Substitutions in a minibinder against a Pseudomonas histidine kinase

The binder covered a largely helical surface of a Pseudomonas histidine kinase, where methionine, leucine and aromatic side chains lay among charged and polar ones. All structures and binding outcomes described here were computed predictions, and none was measured experimentally.

Target sequence, possibly a single domain of the kinase: MKTQKIPAIIDNQKTEVTVKYDTSKLIMVFSEADNFKTIYEGIDMYVCLAKIRADFPHITFLCKGAKINVKPSRMASQMSAGLVAYEMTLGRQASNEDLVHLFDYEEENLTSNPQEQIDFFKKWLESLRAQDYEKFN

Starting binder, 88 residues: MDKDLELYLKFYKKAVKQYKEAKENGEDFYFEFDEDDDDYDELIELYFDSGGNSFSILEKHLKVNPDPTDEEILELIKESFEEFKKLL

Predicted starting complex, target first:
């Protein structure tokens, strides 16, 4: 099991939290304050982190995995266990230059509600279809 | 055949067809979703995957072989997986 420290904000104070994760078993372990730990399961580490964030909405996780416009593709989910994801910009197709790491530091456009990330993804898809023809390279 | 590979094959075949139609009409290629497709939600997720190397590899192949067989498309899919793996 790997250990990852994540910068966080709790009660308007910067702090640090710790997750442990296993990409083979597809689990992430987290507890806020003590030795009692909850095991979170998902199809990848992005989903495991999303479940943690949903259970602890009072914690702001300062990482790319908590950013509203960050989501792994199916290939990124399967091949990296969600440790690599795309940062999306409305009206622009994702490219290799938009790849970020799940735990990379981020302090802007964060959400504690994983549904907002799903809703943004749907908006992003619509933004590619509705405005203009764009040539794919 | 693995179910994931079947979905990738279906997606790529739609992309090949739409690329050829766009070229014949003198238009820019634009991937068009069919909301009536039983696999619509899955195909949307595979479109997201296309943002990396997948369309670059497909377009390069179509310039020299505009009517690939299913086996040739499966090879392109495997190539796109190997290219993505290099980014990890």

Initially, the binder's first helix lay against target Arg74, Met75 and Gln78, its second reached target Phe121, Trp124 and Leu125, and its third covered the area around target Met79. Each design was made from the best one so far, termed the incumbent, and compared with it.

1. Binder phenylalanine 29 was changed to threonine, isoleucine 44 to methionine and lysine 85 to leucine. Phe29 had no stable contact, Ile44 lay against target Phe121 and Leu125, and Lys85 against target Met79. Under these substitutions, predicted affinity held steady, and the incumbent was kept. Thr29 grazed target Phe136, Met44 retained only Leu125, and Leu85 still met Met79, suggesting that similar nonpolar contacts had been exchanged.

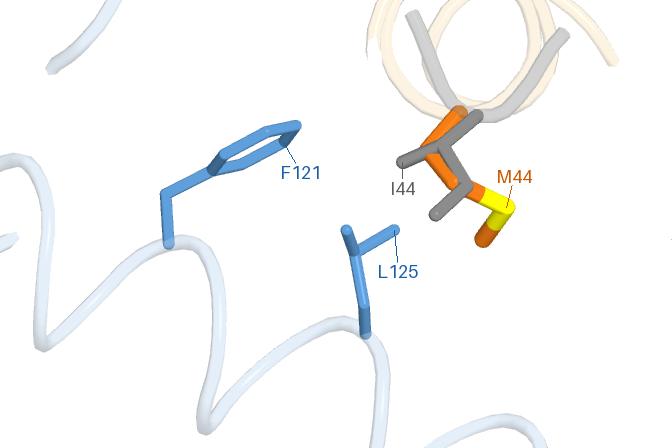
Isoleucine 44 to methionine, with the old side chain gray, the new one orange, and target Phe121 and Leu125 blue. Dashes in these pictures mark polar contacts in a single prediction; the text counts only contacts that most of the models share.

2. Binder glutamate 35, a loop residue salt-bridged to target Arg129, was changed to histidine. The variant's predicted binding underperformed the incumbent's, and it was discarded. His35 rested against Arg129 without a salt bridge. A mostly neutral ring was probably a poor substitute for a carboxylate beside this positive charge.

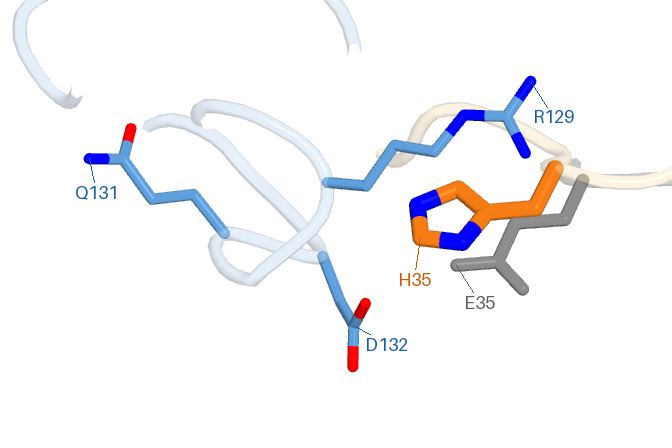
Glutamate 35 to histidine near target Arg129, Gln131 and Asp132, with the old binder laid onto the new pose.

3. Binder phenylalanine 48 was changed to lysine. Its ring had projected from the second helix against target Lys71, Pro72, Ser73, Tyr86, Met88, Phe121 and Trp124. The variant was predicted to be a far weaker binder than the incumbent and was dropped. It could not be placed reliably on the target, plausibly because a flexible, charged chain could not replace a ring in these largely nonpolar surroundings.

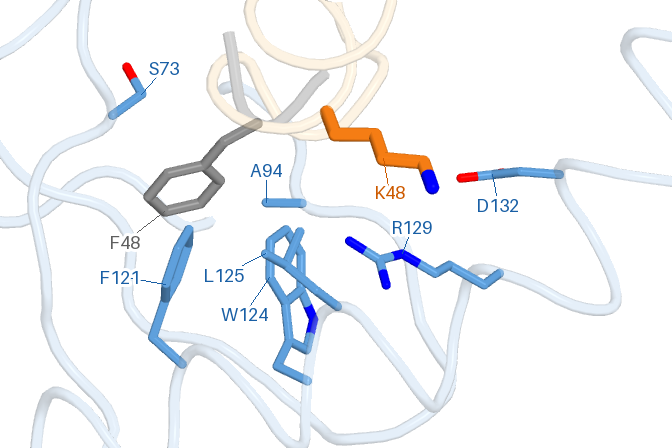
Phenylalanine 48 to lysine, with target residues including Ser73, Phe121 and Trp124.

4. Binder glycine 51, in the second helix and just within reach of target Gln93 and Ala94, was changed to lysine. The prediction read as probably no real difference in affinity, so the incumbent stood. Lys51 met target Gln93, Trp124 and Leu128, with a backbone hydrogen bond to Ala94 and a salt bridge to Asp132. Packing lost by binder Ile44 and Tyr47 may have offset these additions.

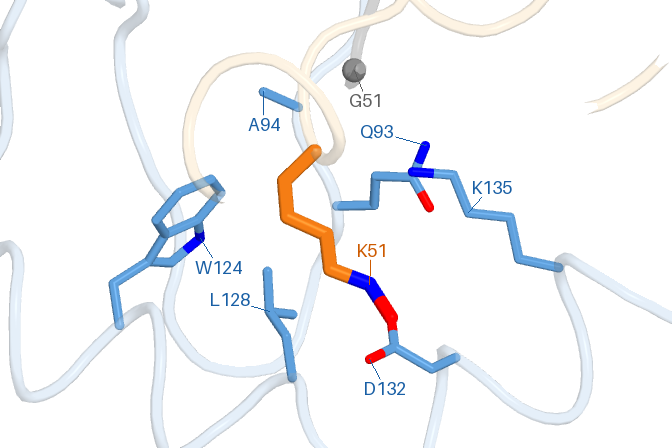
Glycine 51 to lysine, with target Gln93, Ala94, Trp124, Leu128, Asp132 and Lys135.

5. Binder tyrosine 12 was changed to phenylalanine, glutamate 35 to aspartate and leucine 88 to glutamine. Tyr12 had no consistent partner, Glu35 paired with target Arg129, and the terminal Leu88 rested on target Met79, Ser80 and Val84. Introduced together, the substitutions were a large setback for predicted binding and were discarded. No dependable pose emerged. A polar residue at the nonpolar terminal contact, or a shorter acid at position 35, could have been responsible.

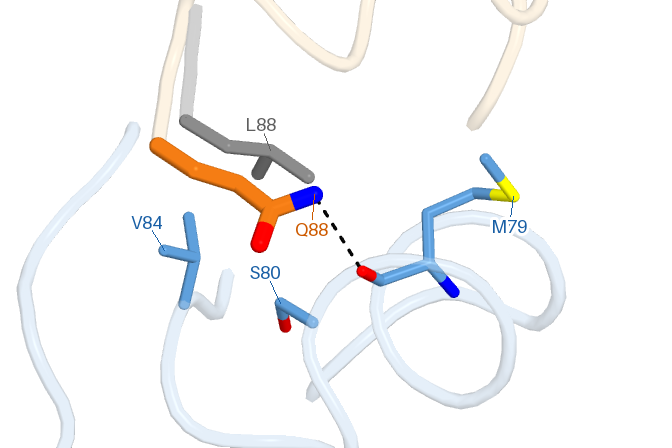
Leucine 88 to glutamine, with target Met79, Ser80 and Val84.

6. Binder tyrosine 30 was changed to tryptophan, isoleucine 44 to tyrosine and leucine 87 to methionine. Tyr30, in a loop, made no lasting contact, whereas Ile44 touched target Phe121 and Leu125, and Leu87 touched target Asn96 and Leu99. Under these substitutions, predicted affinity fell sharply, and the incumbent remained. The binder's placement became uncertain. Larger rings may have crowded the interface, but no single substitution could be blamed.

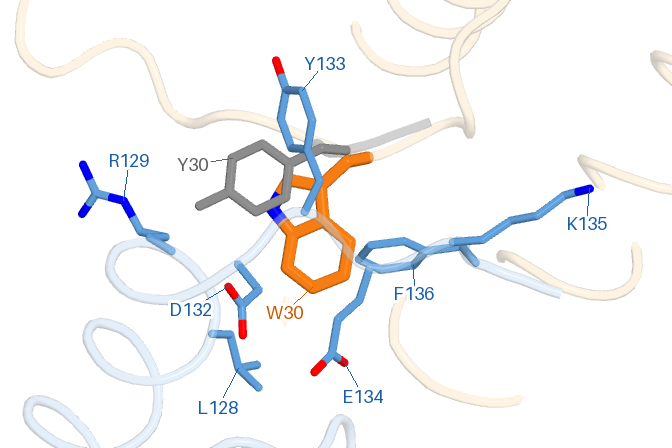
Tyrosine 30 to tryptophan, with the variant laid onto the earlier pose and target residues including Asp132, Tyr133 and Phe136.

7. Binder leucine 7 was changed to arginine and serine 56 to asparagine. Leu7, in the first helix, had brushed target Arg74, while Ser56 had no regular contact. The variant underperformed the incumbent in predicted binding and was set aside. Arg7 lay close to Arg74, the pose shifted, and binder Glu45 lost its salt bridge to target Lys71. Repulsion between the arginines was a possible cause, although it was not isolated.

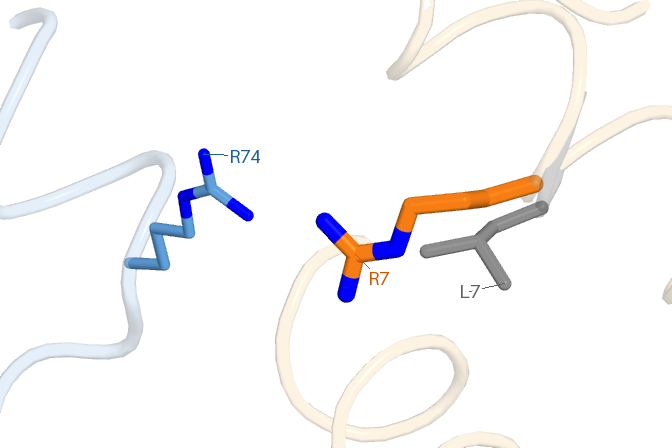
Leucine 7 to arginine near target Arg74, with the old binder laid onto the new pose.

8. Binder phenylalanine 48, whose neighbours included target Tyr86, Phe121 and Trp124, was changed to tyrosine. The variant was predicted to be a stronger binder and became the incumbent. The pose shifted, bringing Tyr48 against target Gln93, Leu125, Leu128, Arg129 and Asp132, with a hydrogen bond to Asp132 and a backbone hydrogen bond to Gln93. Binder Ile44 gained target Arg129, and binder Tyr30 gained target Phe136. Tyrosine probably favored this arrangement by combining a ring for packing with a hydroxyl for the aspartate.

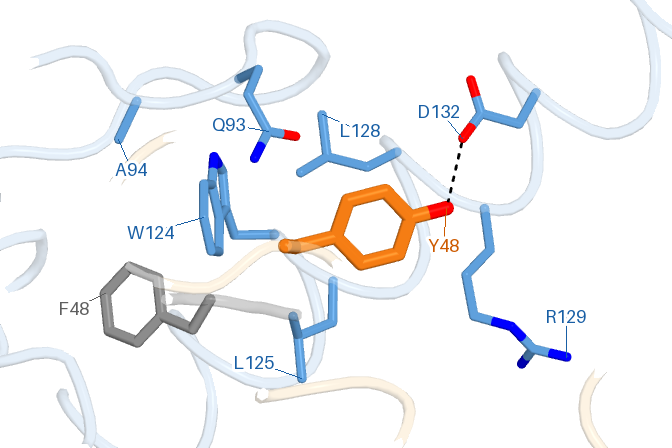
Phenylalanine 48 to tyrosine, with target residues including Gln93, Leu125, Leu128, Arg129 and Asp132.

9. Binder phenylalanine 29, a loop residue now grazing target Phe136, was changed to isoleucine. The computed result indicated probably no real difference in affinity, and the substitution was not retained. Ile29 made the same marginal contact, suggesting that this side chain contributed little.

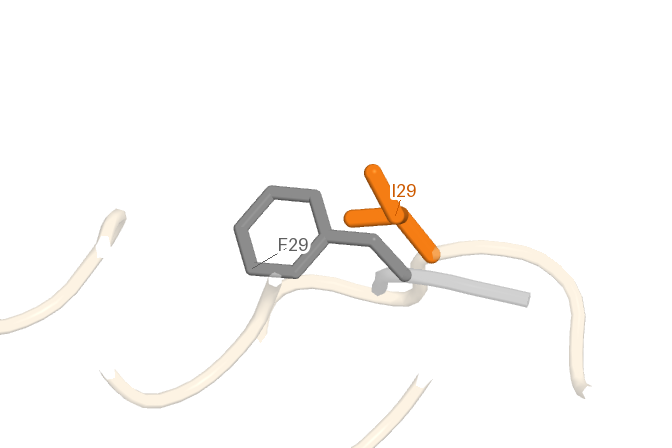
Phenylalanine 29 to isoleucine, with no target residue close enough to be drawn.

10. In the binder's second helix, aspartate 49 was changed to threonine and glycine 52 to isoleucine. Asp49 had touched target Ser73 and hydrogen-bonded to the backbone of target Arg74, while Gly52 skimmed target Gln93. Introduced together, the substitutions improved predicted binding and were carried forward. Thr49 lay against target Ser73, Phe121 and Trp124, whereas Ile52 found no stable partner. Threonine's methyl group may have suited the aromatic patch, but replacing glycine could also have steadied the helix.

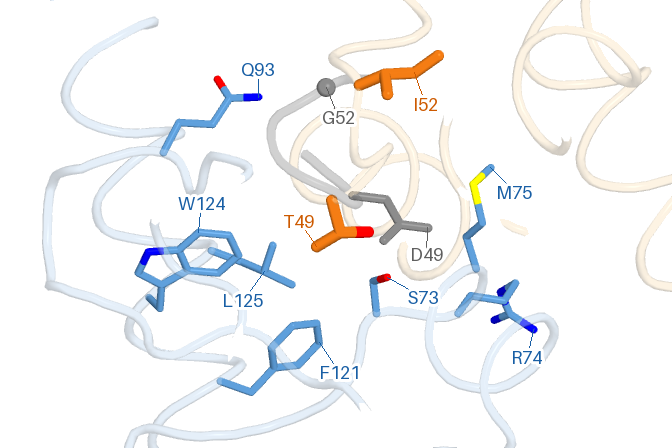
Aspartate 49 to threonine and glycine 52 to isoleucine, with target residues including Ser73, Gln93, Phe121 and Trp124.

11. Binder tyrosine 8, in the first helix, was changed to arginine. It had leaned on target Arg74 and hydrogen-bonded to target Gln78. Under this substitution, predicted affinity rose, giving a new incumbent. Arg8 kept both interactions but placed a positive charge near Arg74, and binder Leu7 and Tyr48 lost some packing. The contacts did not explain the gain.

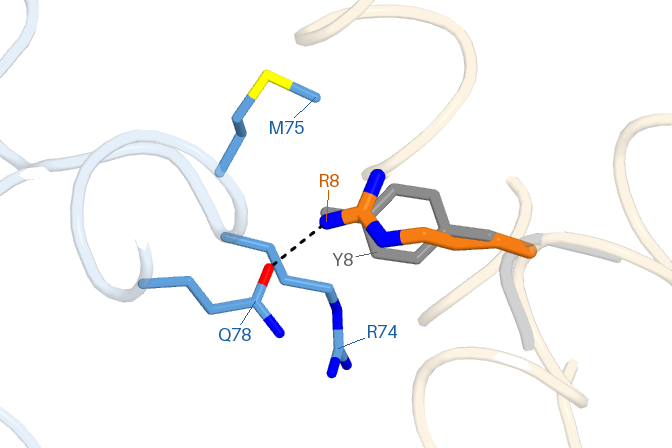
Tyrosine 8 to arginine, with target Arg74, Met75 and Gln78.

12. Binder tyrosine 12, a first-helix residue without a regular target partner, was changed to phenylalanine. The variant's predicted binding paralleled that of the incumbent, which was kept. Phe12 likewise made no lasting contact. This pointed to the other substitutions as the source of the loss in design 5, although the background had since changed.

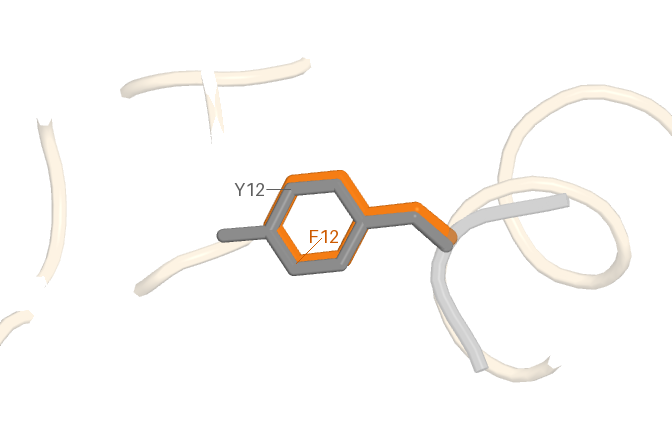
Tyrosine 12 to phenylalanine, with no target residue near enough to be shown.

13. Binder glycine 51 was changed to glutamine and isoleucine 52 to lysine. Gly51 had lightly touched target Gln93, and Ile52 had grazed target Ser95 and Asn96. The variant was no different from the incumbent in predicted binding and was not adopted. Gln51 settled against Gln93, while Lys52 had no persistent contact. As in design 4, added contact at position 51 brought no evident benefit.

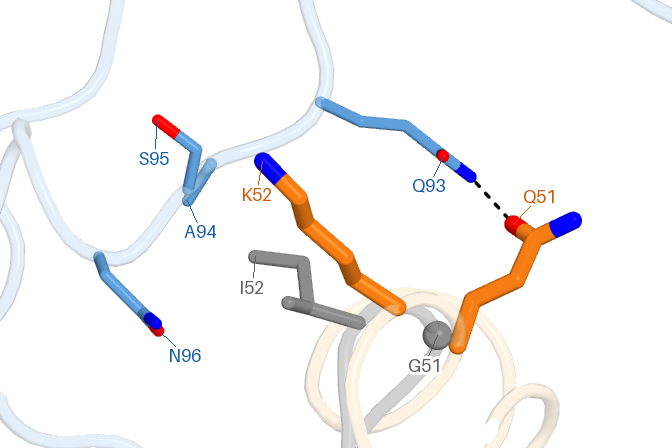
Glycine 51 to glutamine and isoleucine 52 to lysine, with target Gln93, Ala94, Ser95 and Asn96.

14. Binder tyrosine 48 was returned to phenylalanine and isoleucine 52 to glycine. Tyr48 had lain against target Leu125, Leu128 and Arg129 and hydrogen-bonded to Asp132, while Ile52 brushed target Ser95 and Asn96. The prediction read as a probable loss in affinity, and the incumbent stood. Phe48 kept most contacts but lost Leu125 and the bond to Asp132, and binder Ile44 lost target Arg129. This supported the role inferred for the hydroxyl in design 8, although the glycine may have contributed.

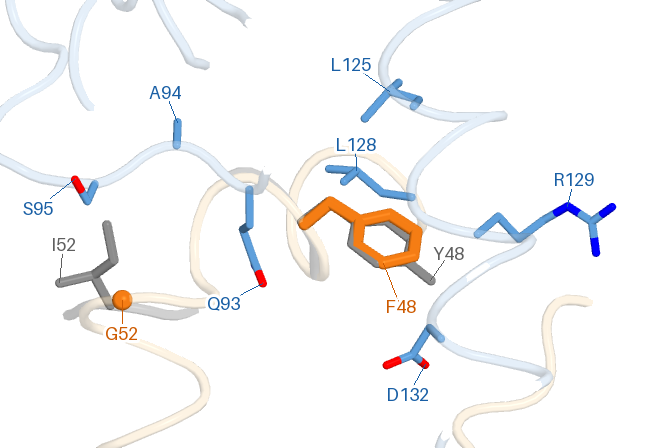
Tyrosine 48 to phenylalanine and isoleucine 52 to glycine, with target residues including Gln93, Leu125, Arg129 and Asp132.

15. Binder serine 54, in the second helix and without a stable contact, was changed to methionine. Introduced alone, the substitution was neutral for predicted binding and was not kept. Met54 did not engage the target consistently either, which probably accounted for the result.

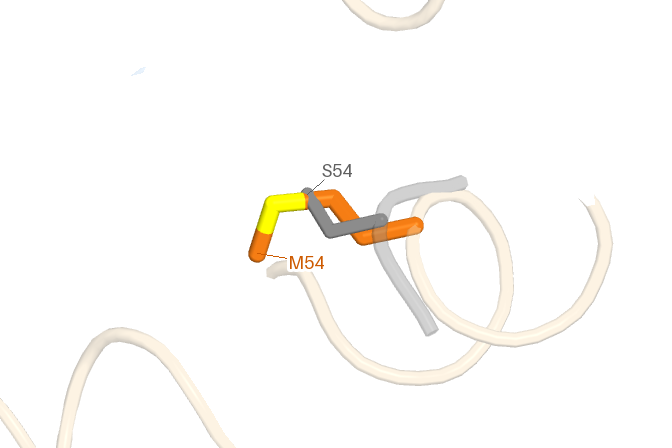
Serine 54 to methionine, with no target residue within drawing range.

16. Binder arginine 8 was changed to tyrosine, isoleucine 44 to tryptophan and tyrosine 48 to histidine. Arg8 had contacted target Arg74 and Gln78, Ile44 and Tyr48 shared target Leu125 and Arg129, and Tyr48 also bonded to target Gln93 and Asp132. Under these substitutions, predicted affinity dropped steeply, and the design was discarded. Tyr8 met target Met75 and Gln78, and Trp44 kept its predecessor's partners, adding a hydrogen bond to the Leu125 backbone. His48 still bonded to Asp132 but lost Gln93, Leu125 and Arg129, and binder Thr49 lost target Phe121. A smaller ring at 48 beside a bulkier one at 44 may have disturbed the packing, and reversing design 11 probably added to the loss.

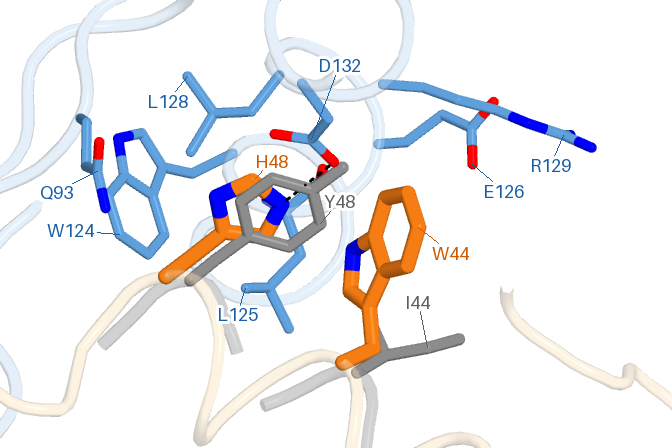
Tyrosine 48 to histidine and isoleucine 44 to tryptophan, with target residues including Trp124, Leu125, Arg129 and Asp132.

17. Binder tyrosine 30 was changed to lysine and serine 50 to aspartate. Tyr30 had rested on target Phe136, while Ser50, in the second helix, had no stable partner. The variant outperformed the incumbent in predicted binding and replaced it. Lys30 still met Phe136. Asp50 hydrogen-bonded to target Ser73 and the backbone of target Met75, and lay against that methionine, just as binder Asp49 had in the starting design. These bonds were the likelier source of the gain, though neither substitution was tested alone.

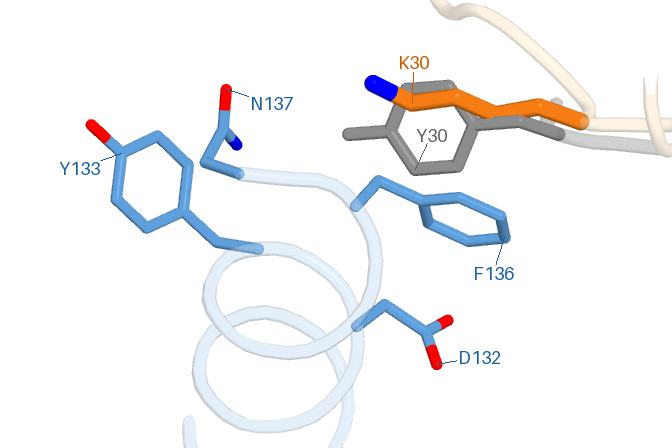
Tyrosine 30 to lysine, with target Asp132, Tyr133, Phe136 and Asn137.

18. Binder aspartate 39 was changed to asparagine, asparagine 53 to leucine and serine 54 to methionine. Asn53 had faintly touched target Tyr86 and Asn96, while Ser54 and the loop residue Asp39 had no regular contacts. The variant was predicted to be a stronger binder than the incumbent and was adopted. Asn39 remained without a partner, and Leu53 and Met54 only grazed target Met75. A more nonpolar border or a steadier second helix may have helped, but such light contacts explained little, and Met54 alone had been neutral in design 15.

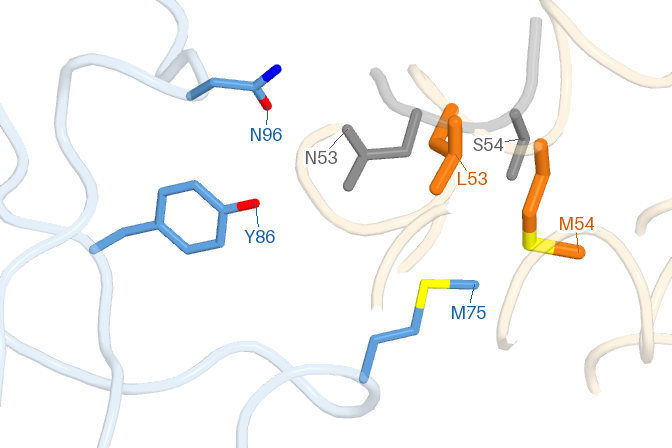
Asparagine 53 to leucine and serine 54 to methionine, with target Met75, Tyr86 and Asn96.

Design 18 was the best overall, with a confidently modelled interface and far better predicted binding than the starting design. It carried the new residues Arg8, Lys30, Asn39, Tyr48, Thr49, Asp50, Ile52, Leu53 and Met54.

Its sequence was: MDKDLELRLKFYKKAVKQYKEAKENGEDFKFEFDEDDDNYDELIELYYTDGILMFSILEKHLKVNPDPTDEEILELIKESFEEFKKLL

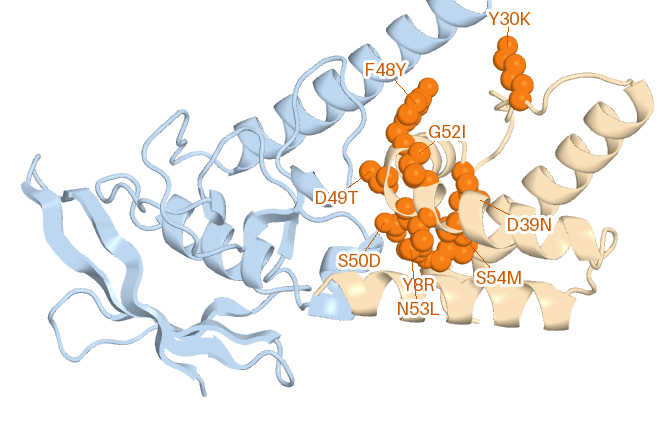
The whole final complex, with the target pale blue, the binder pale orange, and side chains differing from the start as orange spheres.

The predictions favored an interface centred on the binder's second helix. Position 48 was best served by tyrosine, whose ring lay against target Leu125, Leu128 and Arg129 while it bonded to Asp132. The favored designs also had threonine at 49 against target Phe121 and Trp124, and aspartate at 50 bonding to target Ser73 and the Met75 backbone, although each arrived with another substitution. Isoleucine at 44 rested on target Arg129, and methionine had been tolerated there in the starting pose.

On either side, binder Asp4 and Glu45 supplied negative charge for target Arg74, and the nonpolar binder residues Phe81, Phe84, Leu87 and Leu88 covered target Met75, Met79, Val84 and Leu99. None of these was tested individually. Arginine was preferred to tyrosine at binder position 8 for unclear reasons, while the substitutions tried at 12, 29 and 51 appeared to matter little.

The predictions argued against lysine at binder position 48 and against replacing Glu35 with histidine. Less certainly, because the evidence came from combined substitutions, they also disfavored histidine at 48, large aromatic residues at 44, arginine at 7 and glutamine at 88.